Target, an acyltransferase from Bacteroidota: MNFKIGKGSSIHLGCHFNSPGLFSIKENSTINQFCHIDNRGGIEIGSNVSISPKVSLITASHDLNDEGARGLTGAIIIEDYVFIGYNALVLKSCTLKTGSVLGAMSLLTSSTEPYGIYFGAPAALKKIRNKNISYSGSYKRLFH

Starting design, a 65-residue minibinder: QPHPFRIDITPDPGNPHDDDDGNFSFTLSASVDADGDDDDDEVVERFNRALNAAIRRAAREARRQ

The two are predicted to dock like this:
């Protein structure tokens, strides 16, 4: 299992990882400074994703009462055009579907809807973006 | 033949009170600057080969300790 990083993507200073594999990020996506990427359960990140500083993606949990303290794992999948705000926390087995937003300081405990804007701890859907919002610059040019 | 990418890996010192799973951890910063339009796929491929070699080396060194 290997890391795979796509064209135009970057991982900035201070990002911490917990597995030598099980991590992919497609094109033109950014993981900003000081993120914790617990990739033991697998992390797949799409294109045009923006992950703000100090975000935690946690694919494993420990049951302190379990024999051997072996973790439960569940992959995190972040689809295209997702934005994750500063210091947000994403728990295992969550899919952030295309175009969704997770607000700063929010805790995501279950998968999002496409283009959903989520805030809080636990994060709750606050509104749905128009899917054409992801093309706002292109949309205006086409409208000319 | 230097290429326009950067890889910086630092094995973490480990948490002495942490889990018993023998977890490997490290700090990584990396970027692949594909500002040239020629053979971007080749640059990205070389970057990923170098990245994974460095990660595997760091993992082997951690197991020796």

The site lay mainly within the target's first twenty residues. The binder's second strand paired with the backbone of target Ile11, Cys15 and Phe17, while its helix lay against target Phe3, Ile5, Lys7 and Pro20. Every structure and every shift in binding described here was computed, not measured.

## Mutant 1

F24Y altered a loop residue resting on target Pro20. N52A shortened a helix residue that touched target Asn2 and Phe3 and hydrogen-bonded to the latter's backbone. Grafting both onto the starting design loosened its predicted grip. Tyr24 still reached target Pro20, but Ala52 only brushed target Met1. The lost hydrogen bond was a likely cost, though neither change was isolated.

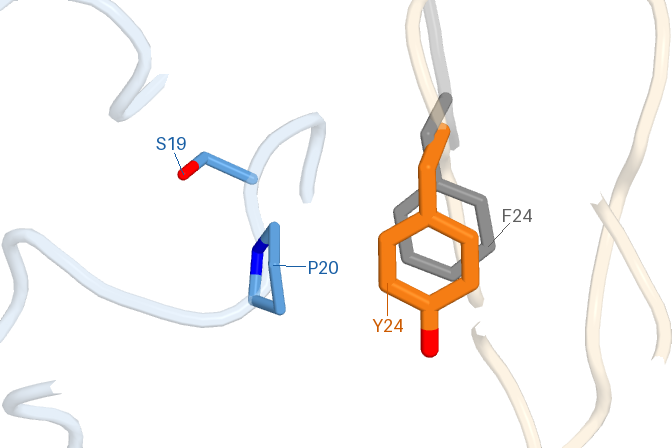
F24Y beside target Ser19 and Pro20, with the old side chain gray, the new one orange and target residues blue. Only one of the repeated predictions is pictured each time, with dashes for its possible hydrogen bonds; only those that persist from model to model count as bonds in the text.

## Mutant 2

S25I, L28A and S31Q changed strand residues touching, respectively, target His16, the Phe3/Phe17 pair and Ser10. A34F enlarged a loop residue near target Lys7. Introduced together, they severely compromised predicted affinity. No reliable pose emerged; trimming leucine may have left a hollow beside the target's aromatic rings.

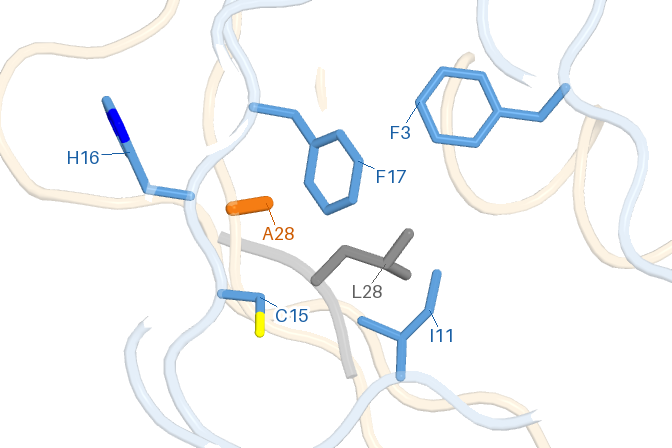
L28A overlaid on the earlier pose, with target Phe3, Ile11 and Phe17.

## Mutant 3

S25T changed the strand residue bonded to target His16. V44A, L51A and N52A shortened helix residues that between them covered target Lys7, Ile5, Phe3 and Asn2. I'd call the set a heavy loser for predicted binding. The binder could not be placed with confidence, plausibly because three alanines left the helix too little contact surface.

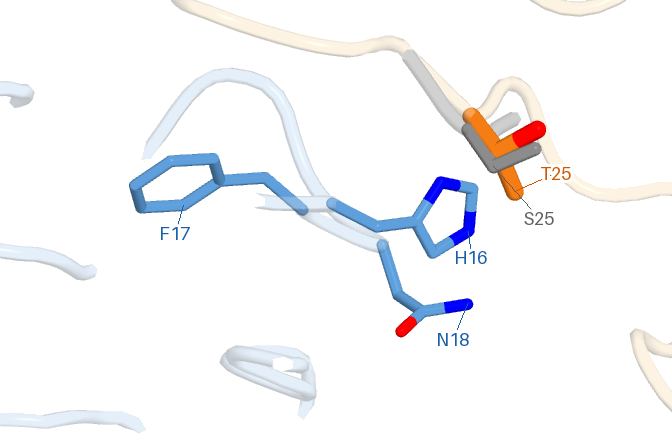
S25T near target His16, Phe17 and Asn18.

## Mutant 4

F26W enlarged the strand residue lying against target Phe3 and Phe17. S31M replaced a strand contact with target Ser10, and R56M a helix residue bonded to target Asn2. Our model estimated that they diminished binding. Trp26 kept both aromatic partners and bonded to the backbone of target Ser19, while Met31 also reached target Tyr139. However, the bonds from binder positions 56 and 12 disappeared, and Leu28 left target Phe17. The larger ring may have displaced its neighbour.

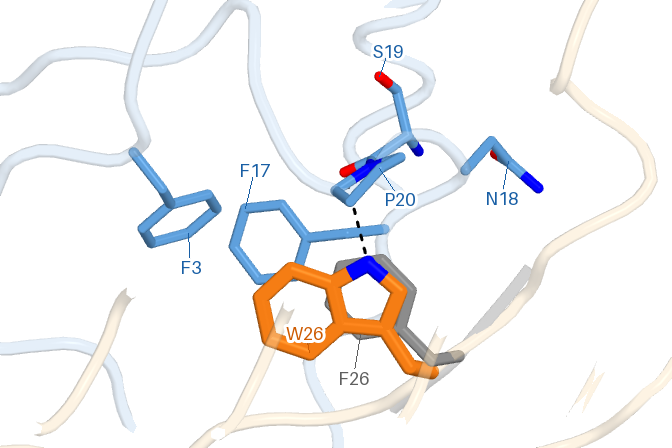
F26W among target Phe3, Phe17, Ser19 and Pro20.

## Mutant 5

D19L replaced a loop residue bonded to target His62, F24I the loop contact with target Pro20, and T27V the strand contact with target Gly14. Predicted verdict: neutral, so the starting design remained the current lead. Ile24 and Val27 kept their partners, Leu19 made no lasting contact, and binder Asp20 gained a salt bridge to target Arg40. The bond to target His62 appeared dispensable or replaceable.

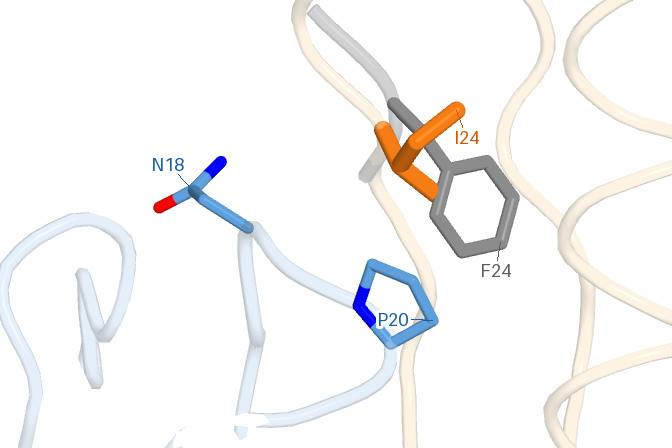
F24I beside target Asn18 and Pro20.

## Mutant 6

D19G removed the side chain bonded to target His62, and V32T altered a strand residue grazing target Gly8 and Ser9. F26L and L51I reshaped two residues covering target Phe3. Grafting these onto the current lead weakened its modelled hold. Thr32 added hydrogen bonds to the target backbone, but Leu26 kept only its backbone bond and Ile51 merely skimmed target Ile5. The new polar contacts apparently could not repay the lost hydrophobic packing.

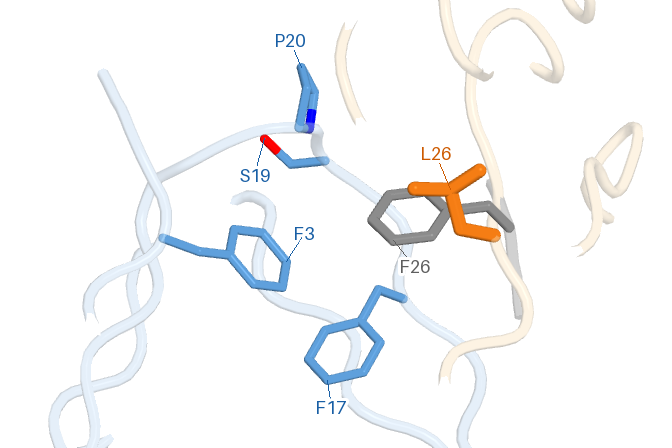
F26L among target Phe3, Phe17, Ser19 and Pro20.

## Mutant 7

H17P and G22S lay in the loop before the second strand, and A59M and R60E late in the helix. None of the old residues touched the target consistently. Introduced into the binder, the four improved predicted affinity, and this mutant became the current lead.

Met59 now rested on target Pro20, with Ser22 close by. Binder Phe24 gained backbone bonds to target Asn18 and Ser19, and binder Ser25 bonded to target Asn18. Longer backbone pairing and methionine's nonpolar reach to the proline ring could both have helped, but no single change could be credited.

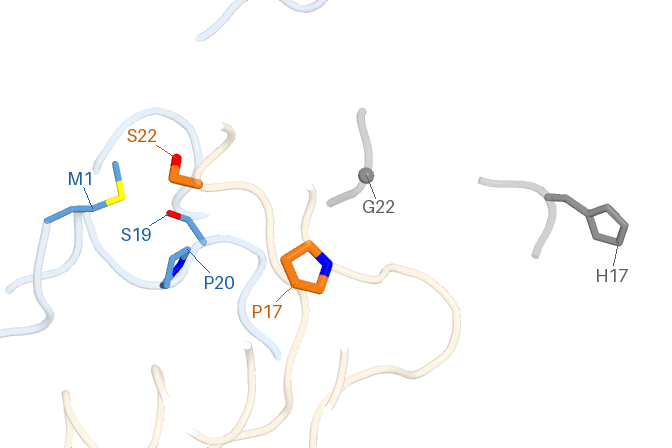
G22S and H17P with target Met1, Ser19 and Pro20, the old binder overlaid on the new pose.

## Mutant 8

F24Y altered the newly paired loop residue, S29W the strand contact with target His12, and N48L a helix residue bonded to the backbone of target Ile5. I'd call this a major loser for modelled binding. No trustworthy complex was predicted. Leucine could not supply asparagine's side-chain hydrogen bond, and tryptophan may have been too bulky.

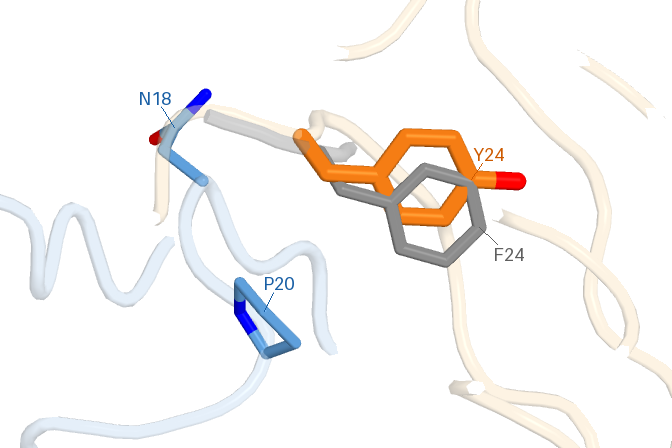
F24Y beside target Asn18 and Pro20.

## Mutant 9

H3P and A34P placed prolines at two loop positions without stable target contacts. Our model estimated that they boosted binding, and both were carried forward. Pro34 lay against target Lys7, while Pro3 stayed clear of the interface. Packing against the lysine or stiffening of the loops might have explained the gain.

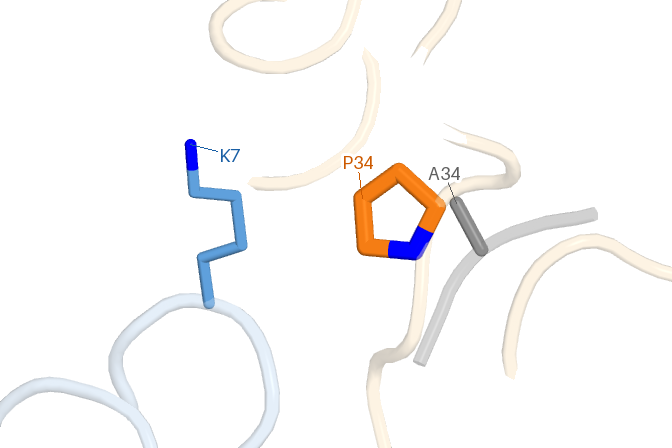
A34P beside target Lys7.

## Mutant 10

T10S in the first strand and N15S and D20G in the following loop replaced residues with no persistent target contact. Computed verdict: neutral, and none was kept. Binder Thr27 gained a bond to target His16, while Phe24 and Ser25 lost their bonds around target Asn18 and Ser19. Those effects may have offset each other.

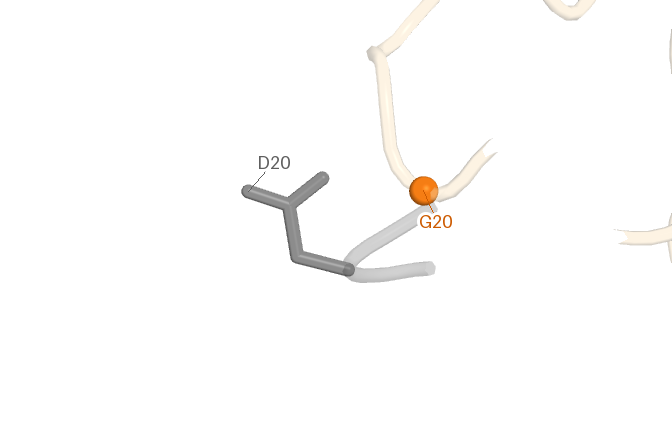
D20G, the old binder overlaid on the new pose, with no target residue close enough to draw.

## Mutant 11

R6Y and S22P changed residues that only grazed the target, near its Ile11 and Pro20 respectively. F26L and L28Q changed both strand residues covering target Phe3 and Phe17. Grafting them onto the current lead greatly loosened its predicted grip. The pose was unresolved, but losing a ring and putting a polar amide into a hydrophobic patch were plausible causes.

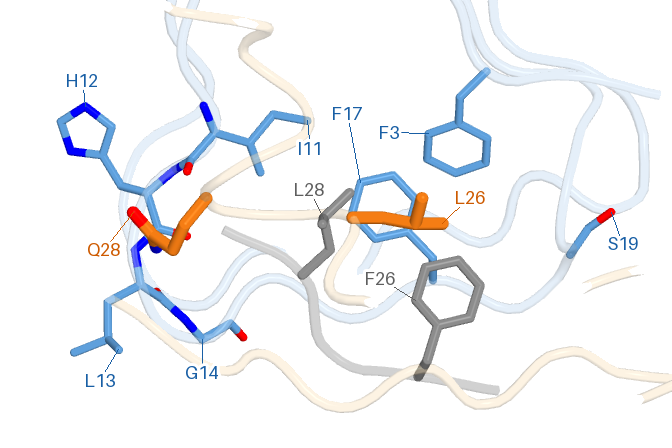
F26L and L28Q overlaid on the earlier pose, with target Phe3, Ile11 and Phe17.

## Mutant 12

F24M replaced the residue paired with target Asn18 and Ser19, and P34S the proline on target Lys7. D21E and R56I altered glancing contacts with target Pro20 and Asn2. Introduced together, they left predicted affinity badly compromised. Glu21 bonded to target His62, Ser34 kept its partner, and Met24 touched target Pro20 without the backbone pairing. Binder Asp12 and Ser25 also lost hydrogen bonds. Since mutant 10 had tolerated similar losses, the contacts only partly explained the drop.

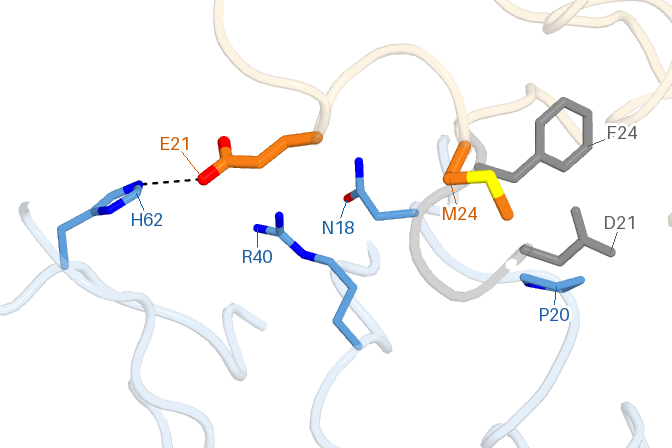
F24M and D21E with target Asn18, Pro20, Arg40 and His62.

## Mutant 13

D12N altered the loop residue bonded to target His16. L28F enlarged the strand contact with target Phe3 and Phe17, A30L the residue paired with target Ile11, and N52G removed the side chain bonded to target Phe3. I'd call the combination a severe loser for predicted binding. No dependable pose was found. Crowding along the strand and a missing helix bond could each have contributed.

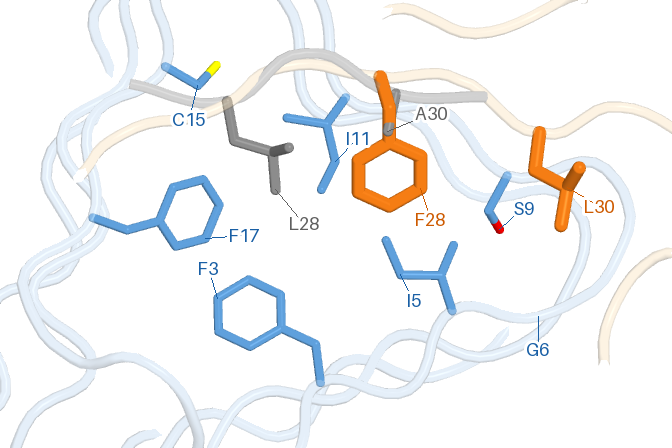
L28F and A30L overlaid on the earlier pose, with target Phe3, Ile5, Ile11 and Phe17.

## Mutant 14

F26L and N52R changed strand and helix residues that both touched target Phe3, and P34V replaced the proline on target Lys7. Our model estimated that they sharply diminished binding. The binder's placement became uncertain, perhaps because its hold on target Phe3 was disturbed from two sides.

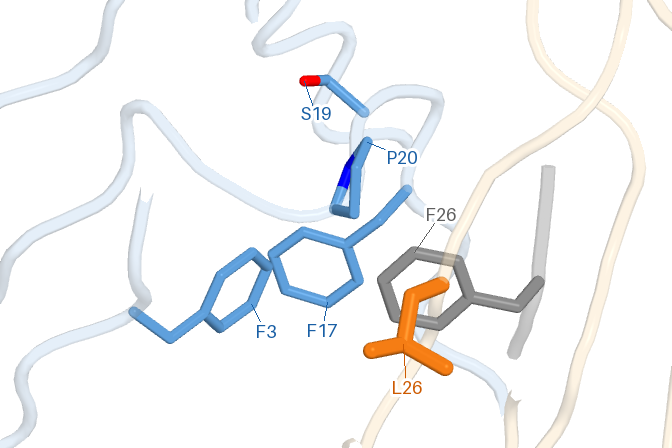
F26L overlaid on the earlier pose, with target Phe3, Phe17, Ser19 and Pro20.

## Mutant 15

T10S in the first strand, D37G in a loop and R46E in the helix all replaced residues without lasting target contacts. Predicted verdict: neutral, and the current lead stood. No contacts shifted, suggesting that these positions mattered little to the interface, even with a charge reversed.

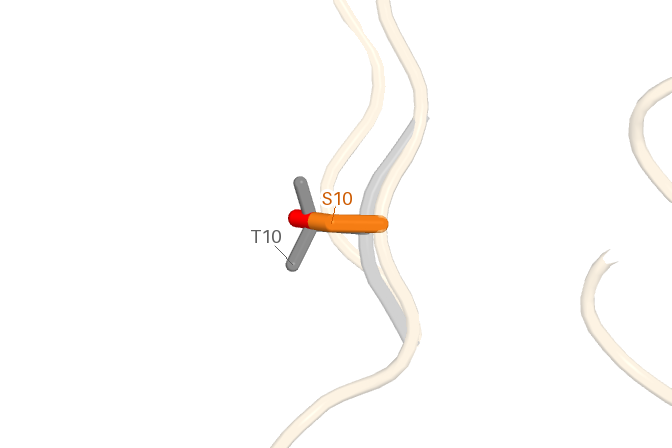
T10S, with no target residue near enough to show.

## Mutant 16

R6H shortened a first-strand residue that brushed target Ile11, while T10S and the loop change D18S altered residues off the interface. Grafting them onto the current lead improved its predicted grip, and all three were kept. None of the new residues held a target contact. Binder Thr27 gained a bond to target His16 and Phe26 left target Pro20. That bond had also appeared in the neutral mutant 10, so the contacts did not clearly explain the gain.

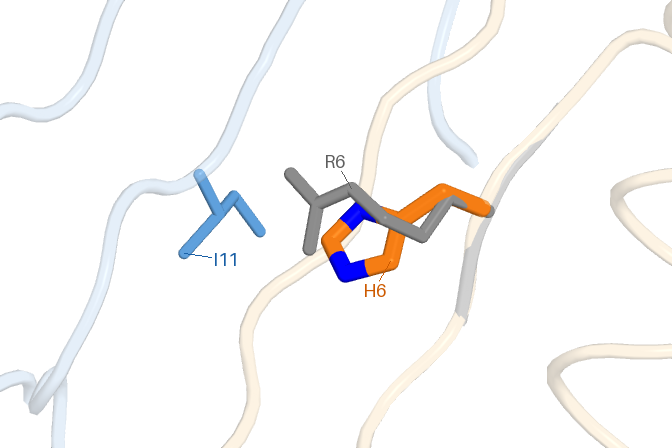
R6H near target Ile11.

## Mutant 17

D21N changed a loop residue skimming target Pro20, A30Q the strand residue paired with target Ile11, and N52T the helix residue bonded to target Phe3. Introduced into the binder, they gave a much lower predicted affinity. Asn21 remained marginal, Gln30 lost the backbone pairing, and Thr52 touched only target Met1. Binder Leu28 also left target Phe3. Glutamine may have been too large for its place, and threonine too short to make the bond.

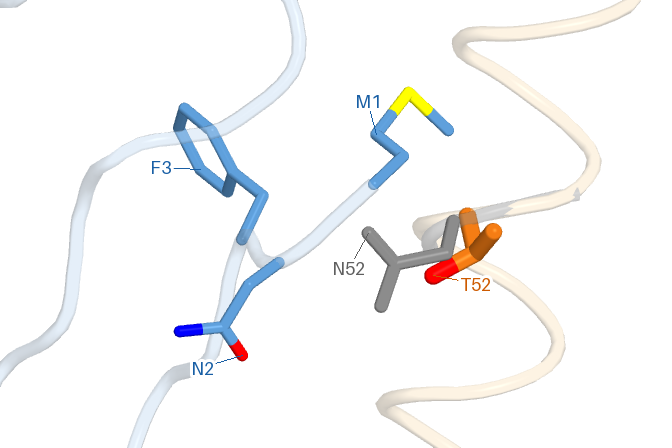
N52T beside target Met1, Asn2 and Phe3.

## Mutant 18

D12S shortened the loop residue bonded to target His16. In the helix, F47H replaced the ring on target Ile5, and N52H the amide bonded to target Phe3. I'd call these a substantial loser for computed binding. Ser12 lost its contact, and binder Phe24 its bond to target Asn18. His47 kept its partner, while His52 retained the backbone bond but shifted its packing to target Met1. The lost bonds and a more polar ring against target Ile5 were possible causes.

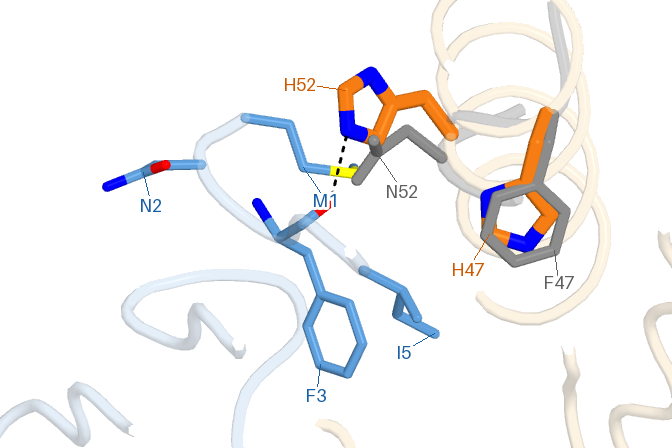
N52H and F47H with target Met1, Asn2, Phe3 and Ile5.

## Final design

The best design was mutant 16, predicted to bind far better than the start. It carried H17P, G22S, A59M and R60E from mutant 7, H3P and A34P from mutant 9, and its own R6H, T10S and D18S.

Final sequence: QPPPFHIDISPDPGNPPSDDDSNFSFTLSASVDPDGDDDDDEVVERFNRALNAAIRRAMEEARRQ

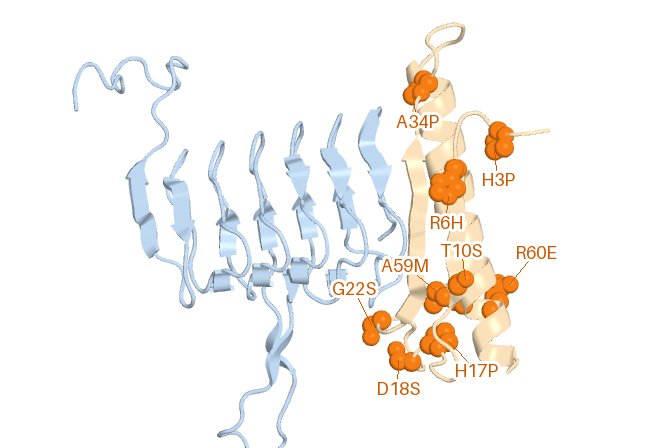
The final complex, with the target pale blue, the binder pale orange and side chains that differ from the start as orange spheres.

## What the target wanted

The predictions favored a binder whose backbone paired along the target from Gly8 to Ser19, with hydrophobic side chains covering target Phe3, Ile5 and Phe17. Binder Phe26 and Leu28 supplied that cover from the strand, beside a small Ala30, and Phe47, Leu51 and Ile55 supplied it from the helix. Polar side chains lined the patch: binder Asn48 and Asn52 bonded to the target backbone, Asp12 and Thr27 to target His16, and Ser25 to target Asn18.

Predicted gains came from mutants that left this core alone and changed the periphery, including a long nonpolar Met59 against target Pro20 and a compact Pro34 against target Lys7. The predictions argued against resizing binder Phe26 or Leu28, enlarging Ala30, stripping the helix face to alanine, or making the hydrophobic patch polar. Every mutant that replaced binder Asn52 also fared worse. Because changes always came in groups, these preferences remained inferences from recurring patterns.